# Designing an antibody Fv against a Micromonospora flavin reductase

The target is a flavin reductase from Micromonospora, or possibly one domain of it: MWTCDACGRDWPCPATRATPTDAARRATLIPEFSRITRRAIRDLRGRPGGPDPIAIVRRFLWFLPLTDEEARAVALRLR

The starting Fv, numbered sequentially along each chain, is: VH: EVQLLESGGGLVQPGGSLRLSCAASGFTVFILYQMWVRQAPGKGLEWVSGIPFFISEPVYADSVKGRFTISRDNSKNTLYLQMNSLRAEDTAVYYCAYPDDDFDSGGVMNIWGQGTMVTVSS VL: DIQMTQSPSTLSASVGDRVTITCRASQSISDYLAWYQQKPGKAPKLLIYKASTLASGVPSRFSGSGSGTEFTLTISSLQPDDFATYYCQQYYSLYTFGQGTKVEIK

This is the structural model for those sequences.
Amino acid sequence: MWTCDACGRDWPCPATRATPTDAARRATLIPEFSRITRRAIRDLRGRPGGPDPIAIVRRFLWFLPLTDEEARAVALRLR
Amino acid sequence: EVQLLESGGGLVQPGGSLRLSCAASGFTVFILYQMWVRQAPGKGLEWVSGIPFFISEPVYADSVKGRFTISRDNSKNTLYLQMNSLRAEDTAVYYCAYPDDDFDSGGVMNIWGQGTMVTVSS
Amino acid sequence: DIQMTQSPSTLSASVGDRVTITCRASQSISDYLAWYQQKPGKAPKLLIYKASTLASGVPSRFSGSGSGTEFTLTISSLQPDDFATYYCQQYYSLYTFGQGTKVEIK
Repeated sequence: MWTCDACGRDWPCPATRATPTDAARRATLIPEFSRITRRAIRDLRGRPGGPDPIAIVRRFLWFLPLTDEEARAVALRLR
Repeated sequence: EVQLLESGGGLVQPGGSLRLSCAASGFTVFILYQMWVRQAPGKGLEWVSGIPFFISEPVYADSVKGRFTISRDNSKNTLYLQMNSLRAEDTAVYYCAYPDDDFDSGGVMNIWGQGTMVTVSS
Repeated sequence: DIQMTQSPSTLSASVGDRVTITCRASQSISDYLAWYQQKPGKAPKLLIYKASTLASGVPSRFSGSGSGTEFTLTISSLQPDDFATYYCQQYYSLYTFGQGTKVEIK
């Protein structure tokens, strides 16, 4: 499920979110976490009462400074 | 099978310009990230540029910043590299590459084209 | 900028040998390290990502290890198909390849 084994909180946990995310780091995080986000949308949307896909994008792509319009577009693209 | 085909290479004088294309074909292609990697004759691999599919955040190696522009045309499923102010050290085979959406590759590029040769020479 | 240094630059080996190639990063890259194989006239092929995870379809004689700044690629029993050039690549901050290691027949 989408919880951190080390700390027991929802993943990405505070330790993961504290990772530095400058432009050079984001370039390599984007391909990895886009694939993770797509899987999370599939996993979390398929449950009763699951979160809005935009909320999933903001949770798993926390390091991207997305506008509301961009976040919606990413959520639609990754479905 | 997904296939990448680079084109647009050739011979150009220093200071000149060239635009490379990378066309993707095959089954339903779901491309999250695309990049250019080059290899000078007899030398090693060098990452050049990358771009995410769904947001406009291109990144460049320092050696090409300000001279090269990566872009894509999603309607044609094609990646571009506009190369300006070309130098002799830009002479290389240029590959496009992206991660395989069908298998986990950890976000690294495991699908590559055949390459296109760019020669910058007087 | 993160520099990647491979050693050795060239390695002579026989079929059946155990081959070890090392890659050292100029700063910690955690486990964000990939290995590629390249044969003359061909595009690179991904072997390993996240330091130790075999890519799909890669023979089990290939293995990777390491974290932080020092990484190894091991071929447990070299086969004729394994004579090639190998590159490490960090993908922690942008992308940087090592200079390559050519594995030649002894």

Every structure and binding outcome here comes from computation rather than experiment.

## Heavy G107K

Heavy G107, in CDR-H3, only grazes target P31 and E32. Is predicted binding preserved, improved or reduced after a swap to lysine?

Greatly reduced. The variant cannot be placed reliably on the target. Perhaps there is no room for a long side chain, or the loop needs glycine's flexibility.

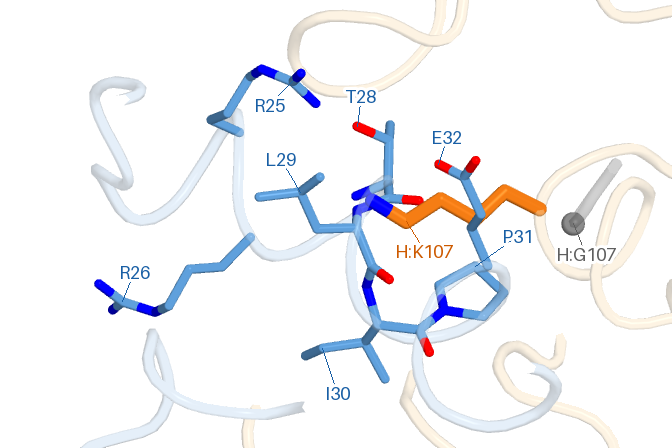
Heavy G107K laid onto the parent's pose near target P31 and E32, with the old side chain gray, the new one orange and target residues blue. Dashes in these pictures mark polar contacts in a single prediction; the text counts only contacts that most of the models share.

## Heavy D101N

Heavy D101, also in CDR-H3, lightly touches target R35 and R38. Does removing its charge weaken the predicted interaction?

No, it is essentially unaffected. The asparagine makes a backbone hydrogen bond to target R35, and the charge seems dispensable. The parent sequence, our best so far, stays.

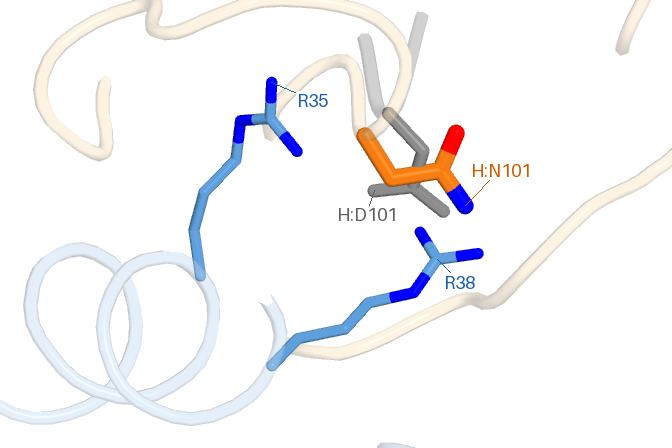
Heavy D101N beside target R35 and R38.

## Heavy F54M + light S93D

Heavy F54, in CDR-H2, rests against target S34 and V74, while light S93, in CDR-L3, brushes target A24, R25 and T28. True or false: these swaps change predicted binding very little.

False; it deteriorates sharply, and no dependable pose emerges. The lost ring, the added charge or both could be responsible.

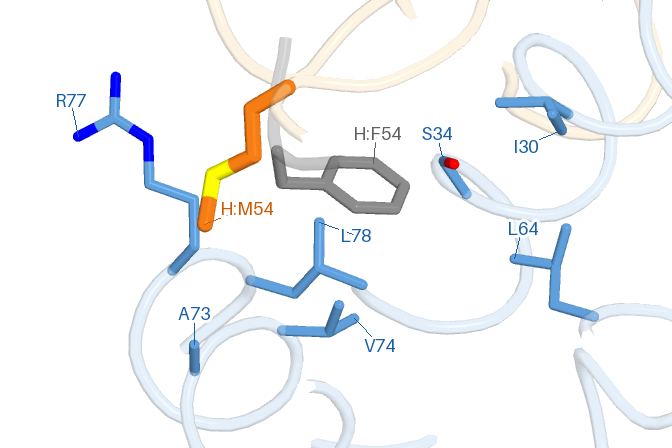
Heavy F54M laid onto the parent's pose near target S34, V74 and R77.

## Heavy F30N + heavy E57Y

Heavy F30, in CDR-H1, lies against target R38, R77 and L78, and heavy E57, in CDR-H2, forms a salt bridge with target R26. Do these swaps preserve, improve or reduce predicted binding?

They improve it, and this becomes the parent sequence. Heavy N30 only skims target R38, but heavy Y57 hydrogen-bonds to target R26 and covers target I30 and L64. Tyrosine may suit this mixed polar and greasy patch, though neither swap is tested alone.

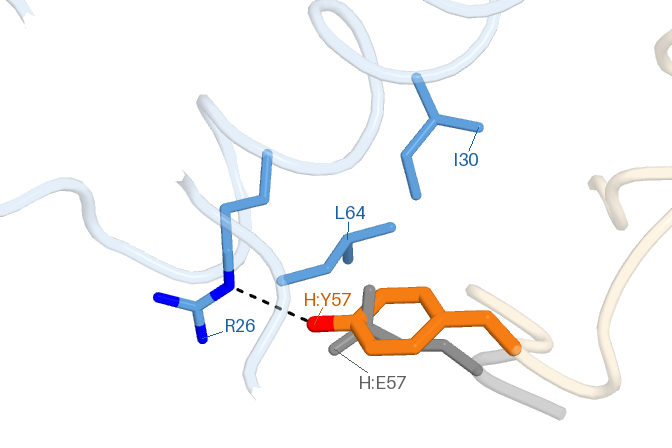
Heavy E57Y with target R26, I30 and L64.

## Heavy V29E

Heavy V29, in CDR-H1, makes a backbone hydrogen bond to target R38. Does glutamate here weaken the predicted interaction?

No, it tightens, and the swap is carried forward. Heavy E29 hardly reaches target R38, while heavy L32 gains target L78 and heavy D101 loses a salt bridge. These contacts explain little; attraction to an arginine-rich surface is one possibility.

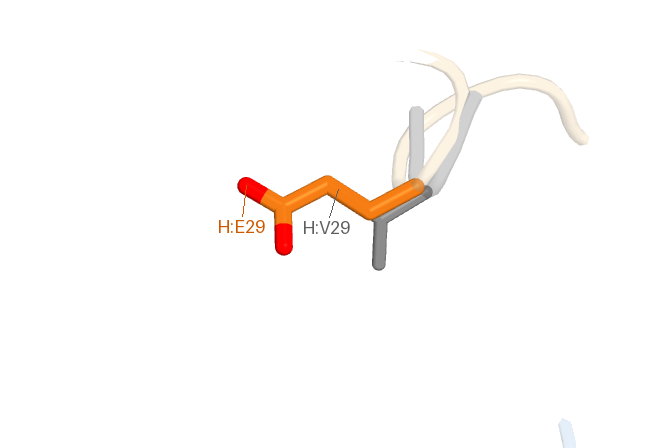
Heavy V29E, with no target residue close enough to draw.

## Heavy F54L + heavy P99I

Heavy F54 now contacts target S34, V74, R77 and L78, with a backbone hydrogen bond to that arginine. Heavy P99, in CDR-H3, grazes target R35. True or false: this pair changes predicted binding very little.

False; it deteriorates. Heavy I99 reaches target P31, but heavy L54 gives up target S34 and the hydrogen bond, and heavy L32 loses target R38 and L78. The loosened packing may outweigh the gain.

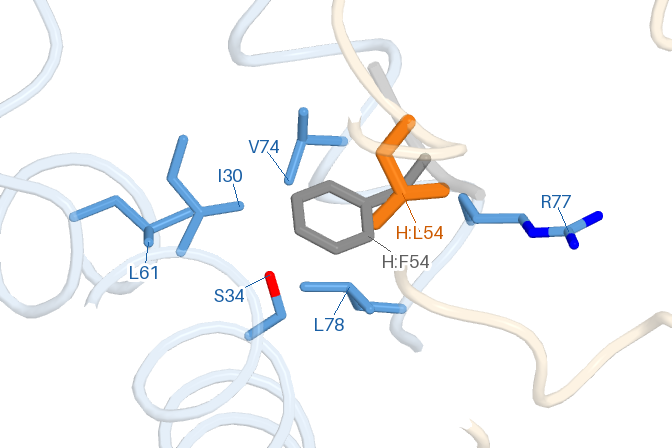
Heavy F54L among target S34, V74, R77 and L78.

## Heavy D104H + light Y95N

Heavy D104, in CDR-H3, has no lasting target contact. Light Y95, in CDR-L3, hydrogen-bonds to the backbone of target A27 and leans on target T28. Is predicted binding preserved, improved or reduced?

Reduced, by a wide margin. Neither new residue holds onto the target. Asparagine is probably too short to replace the tyrosine, although the histidine may also hurt.

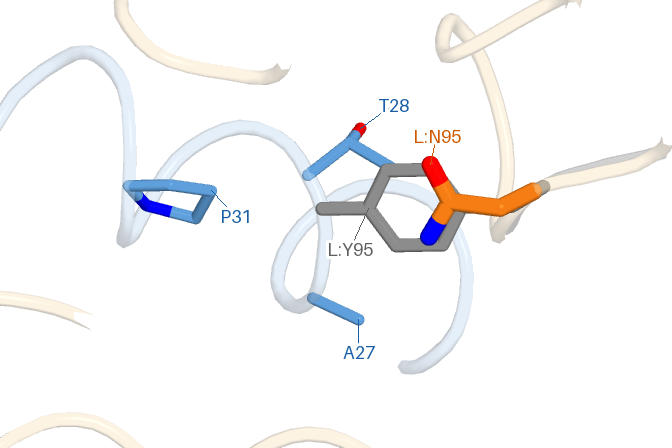
Light Y95N near target A27, T28 and P31.

## Heavy P52N

Heavy P52, in CDR-H2, sits against target I30. Does asparagine weaken the predicted interaction?

Yes, it does. That contact survives, but heavy Y57 loses target L64 and light Y95 loses its hydrogen bond. Proline's rigid, nonpolar ring may hold the loop in a useful shape.

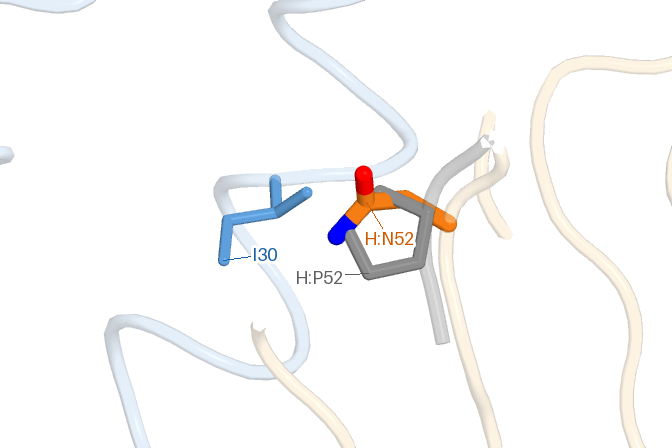
Heavy P52N against target I30.

## Heavy F54L

Heavy F54 nestles among target S34, V74, R77 and L78. True or false: leucine alone changes predicted binding very little.

False; it deteriorates. Leucine touches the same residues, but the backbone hydrogen bond to target R77 goes, and heavy I55 slips off target V74. A broad, flat ring probably fills this site better.

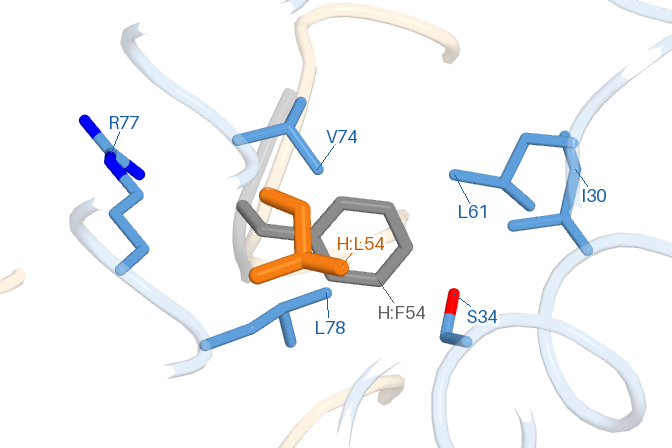
Heavy F54L with target S34, V74, R77 and L78.

## Heavy L32G + heavy Y33D

In CDR-H1, heavy L32 contacts target S34, R35, R38 and L78, and heavy Y33 covers target I30 and P31. Is predicted binding preserved, improved or reduced by swapping both?

Severely reduced. The glycine merely brushes target R35, and the aspartate keeps only target P31. Heavy I31 picks up some of the vacated contacts, but apparently cannot replace so much nonpolar surface against the helix.

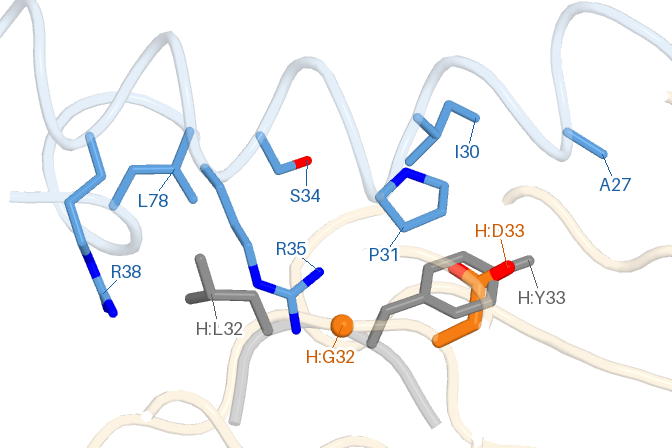
Heavy L32G + heavy Y33D beside target I30, P31, S34 and R35.

## Heavy F54L + heavy G106K

Heavy F54 occupies its site by target V74 and R77, while heavy G106, in CDR-H3, grazes target E32. Does this pair weaken the predicted interaction?

Yes. The lysine finds no stable partner, and heavy L54 loses target V74. The hydrogen bond to target R77 survives this time, which hints that leucine's shortfall lies in shape.

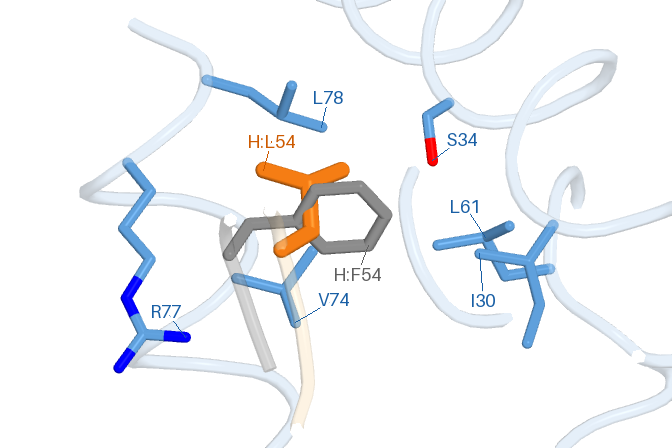
Heavy F54L near target S34, R77 and L78.

## Heavy G106A + light L94F

Heavy G106 just reaches target E32. Light L94, in CDR-L3, touches target A24, and their backbones share a hydrogen bond. True or false: enlarging both changes predicted binding very little.

True, so the parent sequence stays. Light F94 keeps that bond and spreads onto target A23 and A27, while heavy A106 skims target R35. The alanines seem to leave room for a ring without clearly rewarding it.

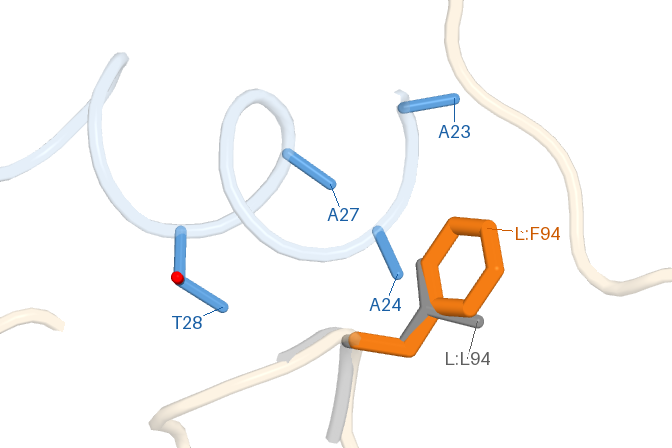
Light L94F over target A23, A24 and A27.

## Light S93W

Light S93 has only glancing contact with target A24, R25 and T28. Does tryptophan preserve, improve or reduce predicted binding?

It preserves it, and the swap is not kept. Light W93 hydrogen-bonds to target D22 and lies along target A24 and R25, but light Y92 and L94 each lose a backbone hydrogen bond. Gains and losses may cancel.

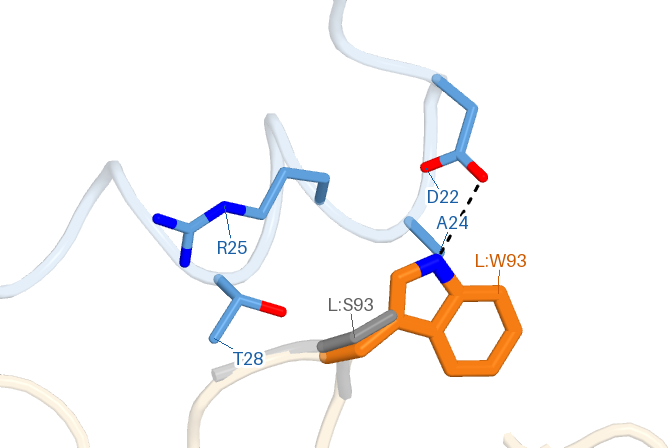
Light S93W beside target D22, A24 and R25.

## Heavy Y57D + light S93R

Heavy Y57 covers target I30 and L64, and light S93 brushes target A24, R25 and T28. Do charged replacements weaken the predicted interaction?

No, it is about level, and the parent sequence stands. Heavy D57 forms a salt bridge with target R26, and light R93 forms one with target D22. These pairings may offset the lost ring.

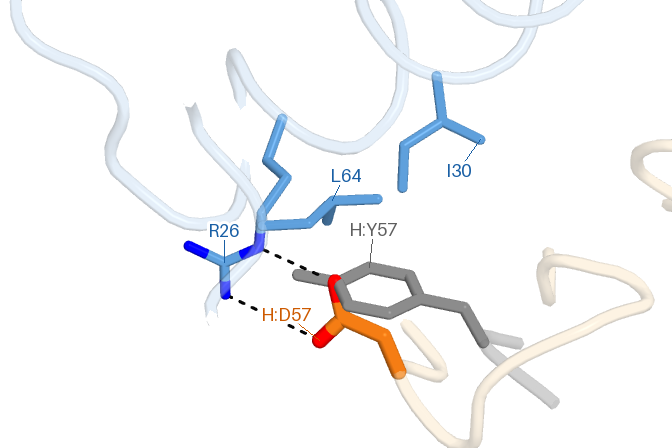
Heavy Y57D with target R26, I30 and L64.

## Light L94W + light Y95W

Light L94 touches target A24, while light Y95 engages target A27 and T28. True or false: two tryptophans change predicted binding very little.

False; it improves, giving a new parent sequence. Light W94 keeps the backbone bond and covers target A23, A24 and A27. Light W95 trades its hydrogen bond for packing across target A27, T28 and P31. Broad rings plausibly suit these small residues, though the credit cannot be divided.

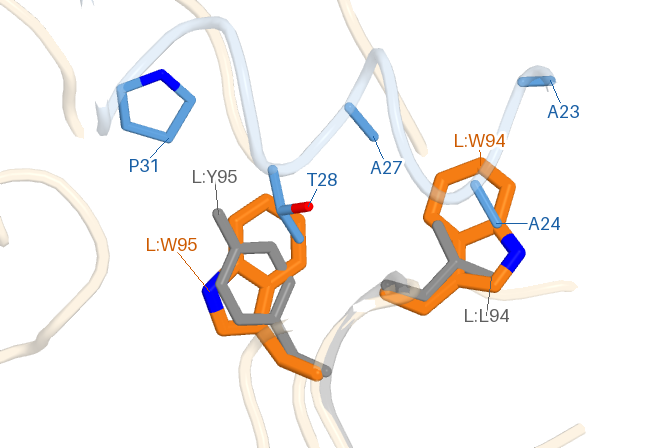
Light L94W + light Y95W over target A23, A24, A27, T28 and P31.

## Heavy Y33A + light W94L

Heavy Y33 rests on target I30 and P31, and light W94 spans target A23, A24 and A27. Is predicted binding preserved, improved or reduced when both shrink?

Reduced. The alanine retains only target P31 and the leucine only target A24, so lost nonpolar coverage is the likely cause.

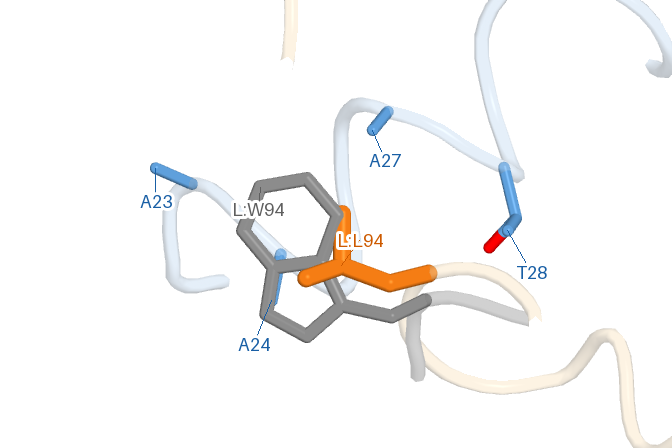
Light W94L near target A23, A24 and A27.

## Heavy Y98F + light Y91F

Heavy Y98, in CDR-H3, grazes target R35, and light Y91, in CDR-L3, grazes target R25 and T28. Does removing both hydroxyls weaken the predicted interaction?

No, it hardly moves, and the parent sequence remains. Light F91 still skims the same residues, while heavy F98 loses touch and heavy F103 leaves target W2, I36 and R39. Neither hydroxyl appears essential.

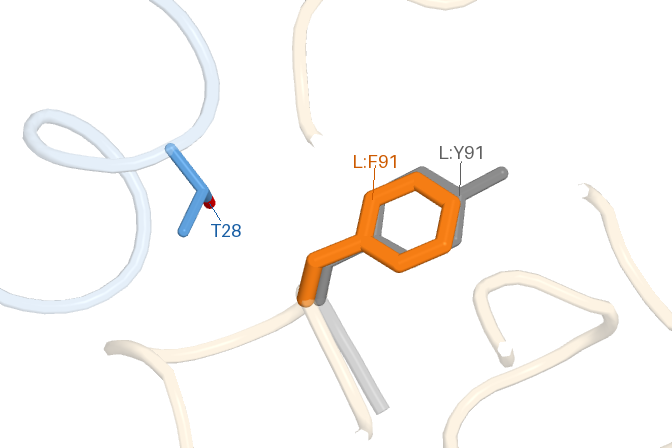
Light Y91F beside target T28.

## Heavy Y33A

Heavy Y33 lies across target I30 and P31. True or false: alanine alone changes predicted binding very little.

False; it deteriorates steeply. Alanine scarcely reaches target P31, and heavy L32 and I55 lose contacts too. The ring probably anchors its surroundings. The contacts do not explain why adding light W94L softened this loss.

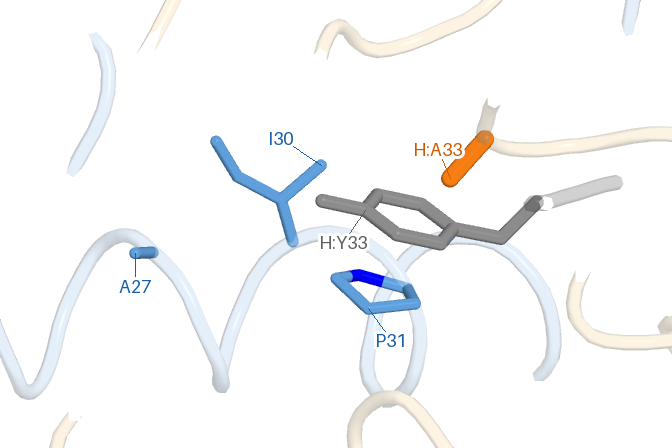
Heavy Y33A near target A27, I30 and P31.

## What this target wants from a binder

The best design carries heavy V29E + F30N + E57Y and light L94W + Y95W, and is predicted to bind far better than the start: VH: EVQLLESGGGLVQPGGSLRLSCAASGFTENILYQMWVRQAPGKGLEWVSGIPFFISYPVYADSVKGRFTISRDNSKNTLYLQMNSLRAEDTAVYYCAYPDDDFDSGGVMNIWGQGTMVTVSS VL: DIQMTQSPSTLSASVGDRVTITCRASQSISDYLAWYQQKPGKAPKLLIYKASTLASGVPSRFSGSGSGTEFTLTISSLQPDDFATYYCQQYYSWWTFGQGTKVEIK

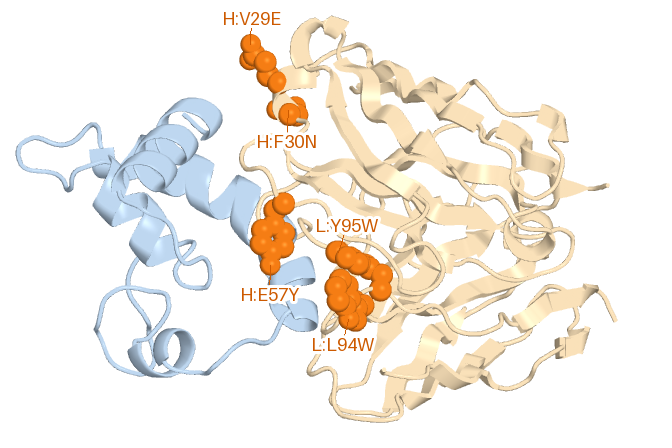
The final complex, with the target pale blue, the binder pale orange and the changed side chains as orange spheres.

The predictions favor broad side chains along the target helix running from A23 to R39. Heavy Y33 over target I30 and P31 has the clearest support, along with heavy F54 between target S34, V74 and L78. Leucine at heavy 32, proline at heavy 52 and a large aromatic at light 95 also appear to carry the interface, while the case for tryptophan at light 94 is less certain.

Around the target's arginines, the predictions favor polar partners: heavy E29 and N30 near target R38 and R35, and heavy Y57 by target R26, where aspartate is tolerated alongside light R93. They argue against shrinking the central nonpolar residues, replacing heavy P52 with asparagine or putting lysine at heavy 107. Extra contacts at light 93 alone bring no predicted gain.